# Side-chain swaps in a minibinder against an FMN reductase

The target, an NADPH-dependent FMN reductase from Bacillales: MVSFKRQIAAADGVLIITPEYNWSVPGVLKNALDWLSRVDKVLINKPVMTAGVSGGMMGTIRAQLHLRQILQSPGLSANVLPPAGNEVLINFASQKFDESGQLIDTATIDLLDQVIEQFVQWIHTHRER

The starting binder, 63 residues long: GLKIVNIDLEFDESLSAKELVEEIEKQLKKLMIEKLYEQYTDKDGGIVFIVILVLEAFRRINQ

Here is the predicted structure of the unmutated complex.
Amino acid sequence: MVSFKRQIAAADGVLIITPEYNWSVPGVLKNALDWLSRVDKVLINKPVMTAGVSGGMMGTIRAQLHLRQILQSPGLSANVLPPAGNEVLINFASQKFDESGQLIDTATIDLLDQVIEQFVQWIHTHRER
Amino acid sequence: GLKIVNIDLEFDESLSAKELVEEIEKQLKKLMIEKLYEQYTDKDGGIVFIVILVLEAFRRINQ
């Protein structure tokens, strides 16, 4: 079994998909990040992107803003994909997925295409640091 | 809950650099849609996914 910290250290990129609990990140996510910030600080300069989905209007925006602040702290210092034009904040999810789990909302599909392209380029640009 | 997902994307060695990038994007999109749907439909209010991407193909392009 490969430890969580070793898995992050080997990664070319990390995608964090999170719900929003009480306007913030879930406690389990905060604990995982705290663990990664100690001793071997494996997220430093690591390409990261964030995403989330909610049934309501806000699409996890408050959690993602908080997450971006956390990831900037000295013990984490990740290379987070810049947010302008790259935020994956899927709202009103019952209207955007069909019952088989396929994404059917064309605006959301177009957004994912754009953001994924940007993230793959971000990984490529930063993997040789 | 929190789940750690390890993805090592394997690709045809004959792909050009452009084709390789396009295939990486395609597979990542499929993964993201799947995990976003799993997060939304989780009966206990959602799942944190930490997706660990090992893109061996990128390492070969830069050698």

The site includes the target's D12–T18 strand, its helical face from I109 to H124, and neighbouring loops. The binder's second strand pairs with that strand, while its helices cover the largely hydrophobic surface alongside. All structures and binding changes here are computed, not measured. Each round alters the reference, the best design so far.

## Round 1: V48→Y + F49→K + F58→V

Problem. Binder V48 touches target P19, P26 and L29, F49 pairs with target I17, and F58 covers target V120, I123, H124 and R127. Do these swaps reduce the binder's predicted affinity?

Solution. Yes, sharply. Y48 trades target P19 for V28, K49 keeps the backbone pairing, and V58 retains only target H124. Binder Q39 and Y40 each lose a hydrogen bond, so the disturbance may spread beyond the swapped positions.

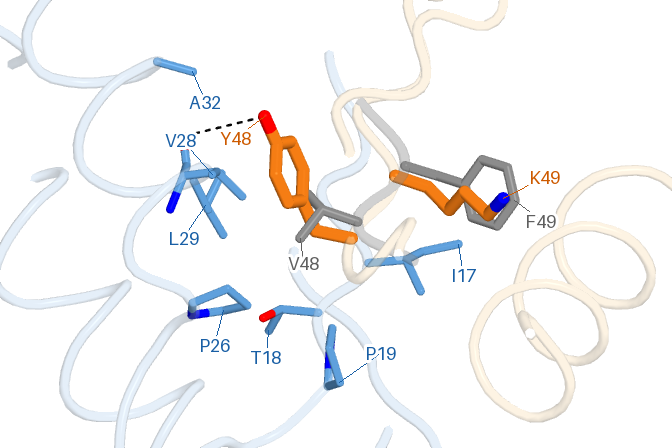
V48→Y + F49→K near target I17, P26 and L29, with old side chains gray, new ones orange and target residues blue. In every panel, a dashed line is a polar contact in that particular model; the text follows the consensus of the predictions, so the two can differ.

## Round 2: L36→T + Y37→L + G45→M

Problem. Binder L36 nestles against target I17, G52, V53 and I90. Y37 meets target F97, G101 and the E99 backbone, and G45 hydrogen-bonds to target Y21. Do the swaps reduce predicted binding?

Solution. Yes, greatly, and no reliable bound arrangement emerges. Threonine may underfill a hydrophobic pocket, or methionine may strain a loop suited to glycine.

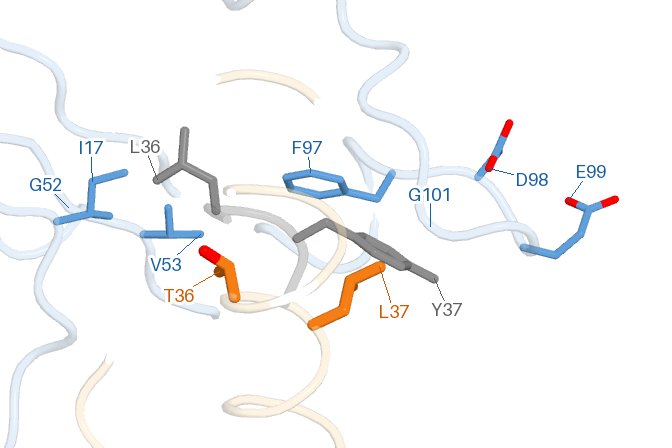
L36→T + Y37→L near target I17, V53 and F97.

## Round 3: L2→F + Y40→E + V51→T

Problem. Binder L2 touches target V28, and V51 pairs with target L15. Y40 lies against target V53, A93 and S94, hydrogen-bonding to the last. Is predicted binding gained or reduced?

Solution. Reduced. F2 adds target A32, T51 keeps its pairing, and E40 exchanges target S94 for a bond to the G55 backbone. Putting polar groups on hydrophobic surfaces is a plausible cost.

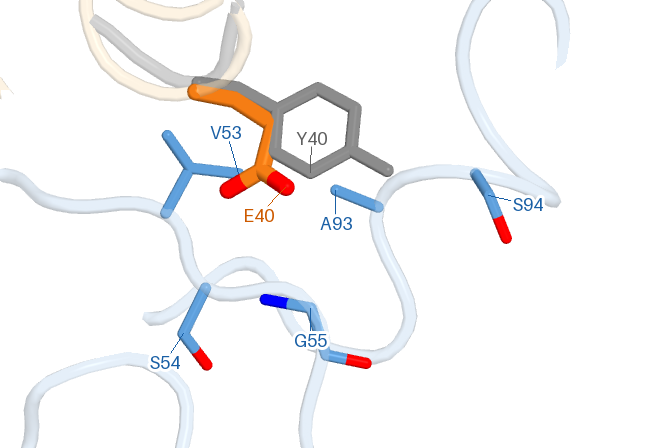
Y40→E near target V53, G55, A93 and S94.

## Round 4: V21→P + K29→R

Problem. Binder V21 grazes target V120, while K29 rests on target I116 and forms a salt bridge with D113. Do the swaps lower modelled affinity?

Solution. Yes, they lower it. R29 keeps lysine's contacts, but P21 has no lasting partner, and binder E25 now sits near the like-charged target E117. Proline, lacking a backbone NH, may distort the helix.

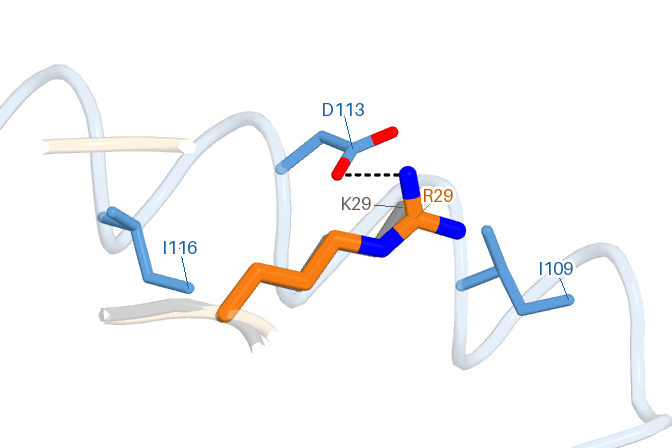
K29→R near target D113 and I116.

## Round 5: K29→Y + I33→W + F58→I

Problem. Binder K29 bridges to target D113, I33 fits against target L103 and L112, and F58 covers target V120 and its neighbours. Do the swaps reduce predicted binding?

Solution. Yes, severely, leaving the binder's placement uncertain. Tyrosine cannot form the salt bridge and tryptophan may crowd the interface, though neither is tested alone.

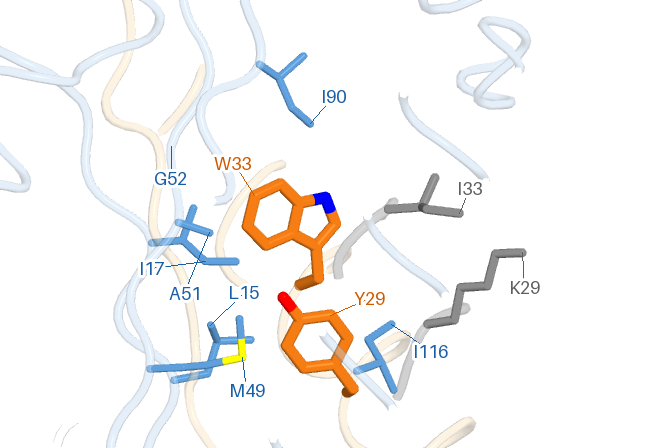
K29→Y + I33→W, with the variant laid onto the earlier pose, near target L15, M49 and I116.

## Round 6: I4→L + N6→Y + E25→S

Problem. Binder I4 touches target F4, N6 hydrogen-bonds to target Q7, and E25 lies against target I116, E117 and V120. Is computed binding gained or reduced?

Solution. Neither; it is about the same. L4 still meets target F4, whereas Y6 and S25 only skim their partners. Binder M32 picks up target V88 and L112, perhaps compensating.

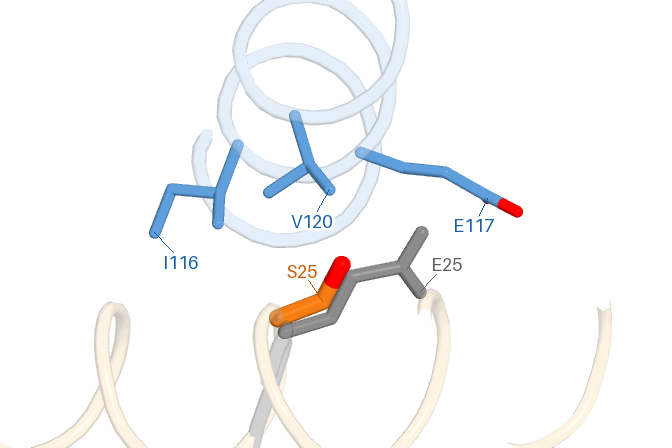
E25→S near target I116, E117 and V120.

## Round 7: Q39→R + V48→S + L55→F

Problem. Binder Q39 hydrogen-bonds to the backbones of target I17 and V53. V48 touches target P19, P26 and L29, and L55 meets target D12 and I123. Do the swaps reduce predicted affinity?

Solution. Yes, by a wide margin. The binder shifts: R39 forms salt bridges with target D113 and E117, S48 bonds to target D12 and G13, and F55 loses steady contact. The new polar bonds apparently cannot replace the original fit.

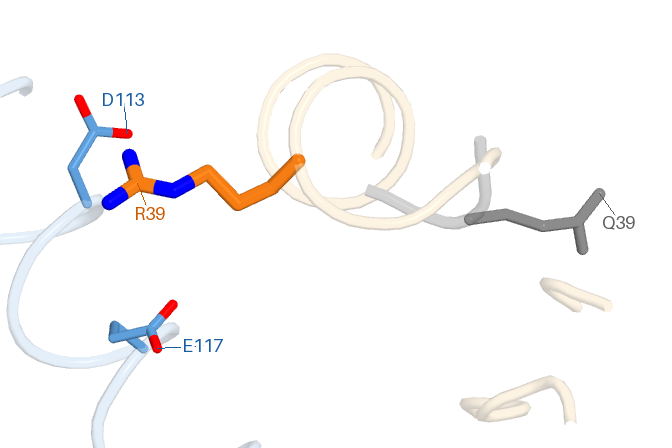
Q39→R near target D113 and E117, with the old binder laid onto the new pose.

## Round 8: K35→Y + Y37→R + R59→F

Problem. Binder K35 brushes target I17, and Y37 meets target F97, G101 and E99. R59 bonds to target A10 and D12 but sits near the positive R127. Do the swaps reduce modelled binding?

Solution. No, binding roughly holds. Y35 still only brushes target I17, R37 keeps target F97 and G101, and F59 rests on target D12, I123, H124 and R127. Added packing and relieved repulsion may offset the lost polar bonds.

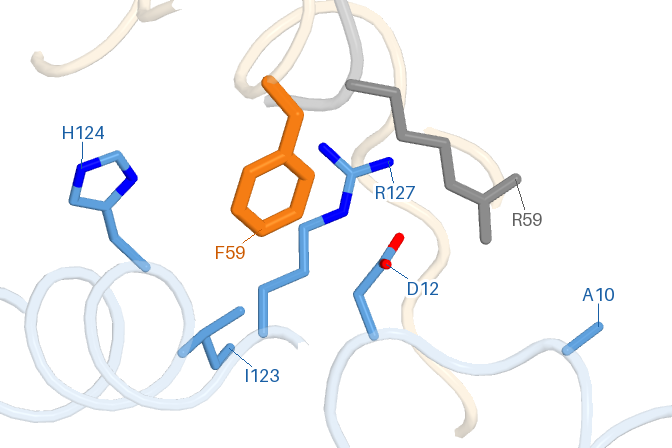
R59→F near target D12, I123, H124 and R127.

## Round 9: I24→Y + F58→P

Problem. Binder I24 and F58 share target V120, and F58 also reaches target I123, H124 and R127. Is predicted binding gained or reduced?

Solution. Neither; it hardly moves. Yet Y24 only grazes target V120, P58 has no steady partner, and binder R59 loses its salt bridge. The contacts do not explain this tolerance, but the ring at 58 seems dispensable.

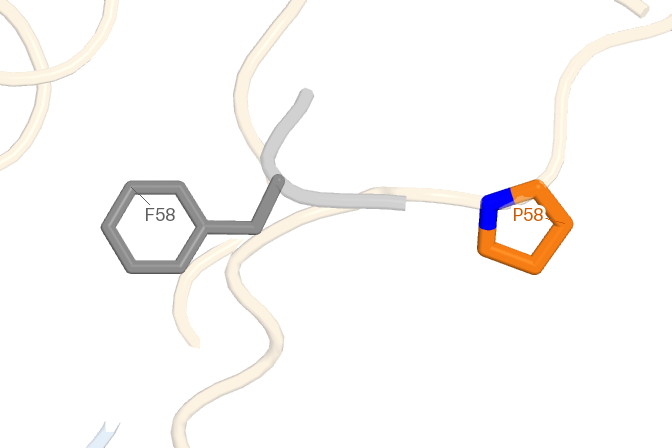
F58→P, with the old binder laid onto the new pose and no target residue close enough to draw.

## Round 10: G45→P + I50→V + L55→F

Problem. Binder G45 bonds to target Y21, I50 touches target F4, and L55 meets target D12 and I123. Do the swaps reduce expected affinity?

Solution. Yes, drastically. The binder moves, with V50 now pairing with target G13 and L15, P45 out of contact and F55 skimming target Y21. The strand seems to have slipped. L55→F also accompanies the shift in round 7, making it a suspect.

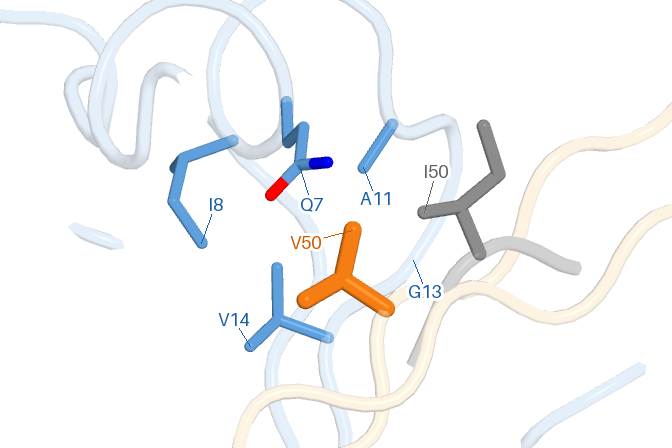
I50→V near target I8, A11 and G13, with the old binder laid onto the new pose.

## Round 11: L2→Y + V54→I

Problem. Binder L2 touches target V28, and V54 lightly brushes target A10, A11 and D12. Do the swaps reduce predicted binding?

Solution. Yes, substantially. The pose changes, Y2 loses steady contact, I54 only grazes target A11, and binder L36 leaves target I90. Extra bulk at either position may be responsible.

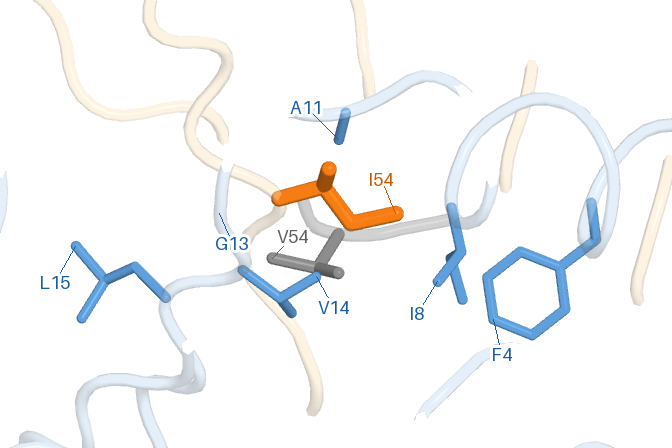
V54→I near target I8, A11 and G13, with the old binder laid onto the new pose.

## Round 12: Y37→L + V51→I

Problem. Binder Y37 lies against target F97 and G101 and bonds to the E99 backbone, while V51 pairs with target L15. Is modelled binding gained or reduced?

Solution. Neither; it is essentially unchanged. L37 keeps the packing without the hydrogen bond, and I51, another strand-favoring residue, preserves valine's contacts. This points to L36→T or G45→M as the likelier trouble in round 2.

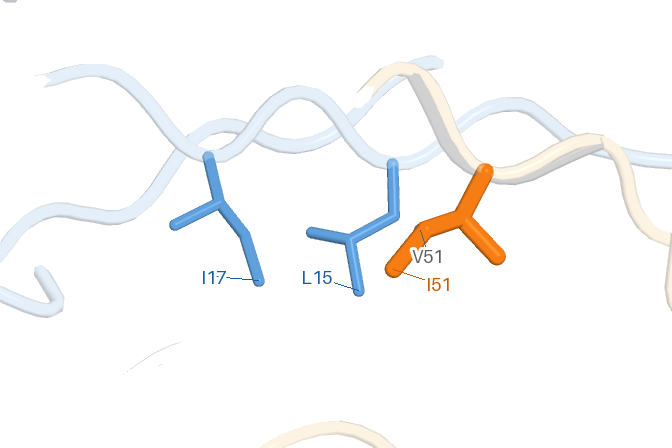
V51→I near target L15 and I17.

## Round 13: V54→N + F58→L

Problem. Binder V54 skims target A10, A11 and D12, and F58 covers target V120, I123, H124 and R127. Do the swaps reduce predicted affinity?

Solution. No, they raise it, and this design becomes the reference. N54 makes the same light contacts, while L58 keeps all but target R127. Asparagine may suit a partly exposed position, or leucine may settle better into the helix. Neither can be credited alone.

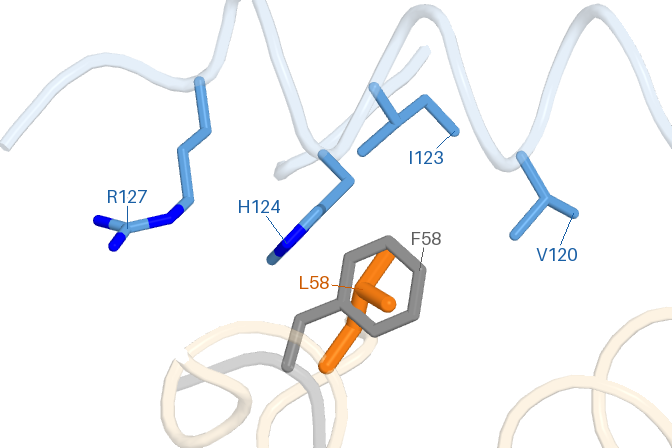
F58→L near target V120, I123, H124 and R127.

## Round 14: N6→S + V48→T

Problem. In the new reference, binder N6 bonds to target Q7, and V48 touches target P26 and L29. Do the swaps reduce computed binding?

Solution. No, it stays about level. S6 only grazes target Q7, again suggesting that this bond matters little. T48 meets target T18 and L29, probably fitting because threonine shares valine's branched shape.

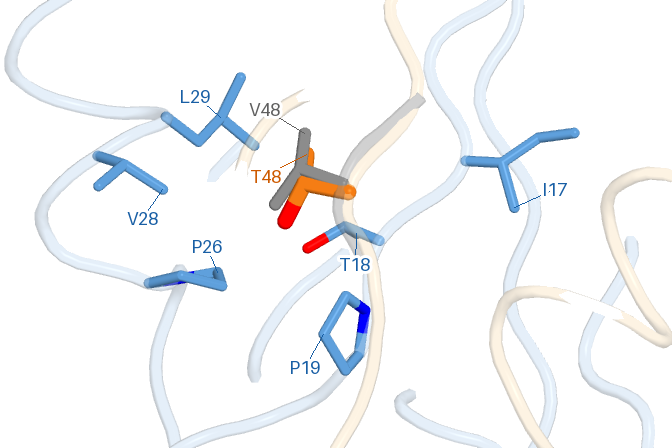
V48→T near target T18, P26 and L29.

## Round 15: V48→T + I61→T

Problem. Binder V48 touches target P26 and L29, while I61 rests on target H124 and bonds to it through the backbone. Is predicted binding gained or reduced?

Solution. Neither, to any clear degree. T48 again meets target T18 and L29, and T61 only skims target H124. Binder F49 and I50 gain packing on target I17 and L29 respectively, which may balance the loss.

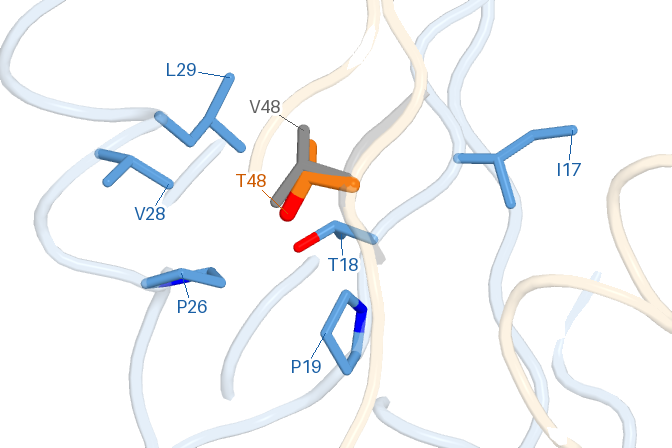
V48→T near target T18, P19 and L29.

## Round 16: I7→M + L9→V + Q27→R

Problem. Binder I7, L9 and Q27 make no lasting contact with the target. Do the swaps reduce predicted affinity?

Solution. No, they raise it, and all three are kept. The new residues also stay off the target. Binder L55 gains target I123, while E25 and R59 lose some contacts. These changes do not explain the gain, which may arise within the binder's own fold.

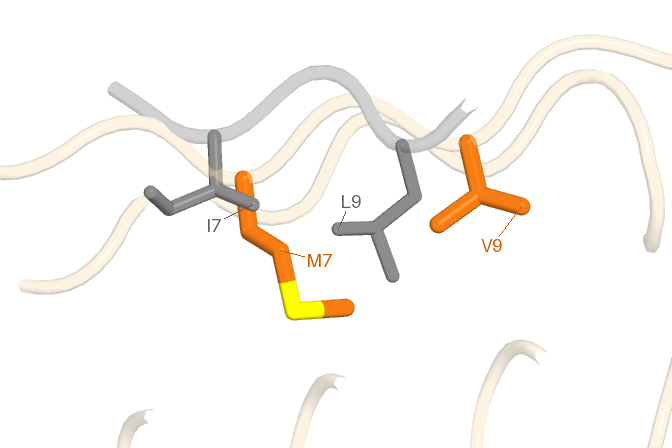
I7→M + L9→V, with no target residue close enough to draw.

## The final design

The best design carries I7→M + L9→V + Q27→R + V54→N + F58→L. It is predicted to bind far better than the start, with a confidently modelled interface.

Its sequence: GLKIVNMDVEFDESLSAKELVEEIEKRLKKLMIEKLYEQYTDKDGGIVFIVILNLEALRRINQ

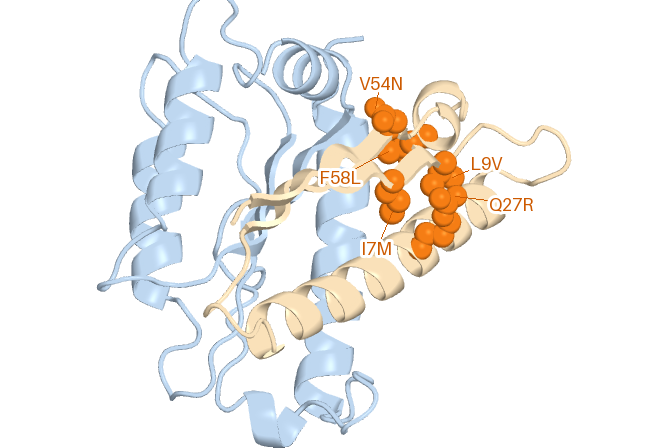
The final complex, with the target pale blue, the binder pale orange and side chains changed from the start as orange spheres.

## What this target wants

The predictions favor a binder whose residues 49–53 pair with the target's D12–I17 stretch, with valine or isoleucine at 51, valine or threonine at 48, and leucine at 55. The best design's first helix supplies hydrophobic L28, M32, I33 and L36 to the surface around target L15, I17, L112 and I116. Binder Q39 and Y40 bond to target backbone, K29 pairs with target D113, and glycines 45 and 46 meet target Y21. Asparagine at 54 with leucine at 58 is favored, while binder positions 6, 37 and 59 tolerate variety.

The predictions disfavor designs with aromatics at binder positions 2, 33, 48 or 55, proline at 21, a replaced G45, threonine at 36, or a charge at 39 or 40. Each warning is tentative, because these swaps all come in combinations.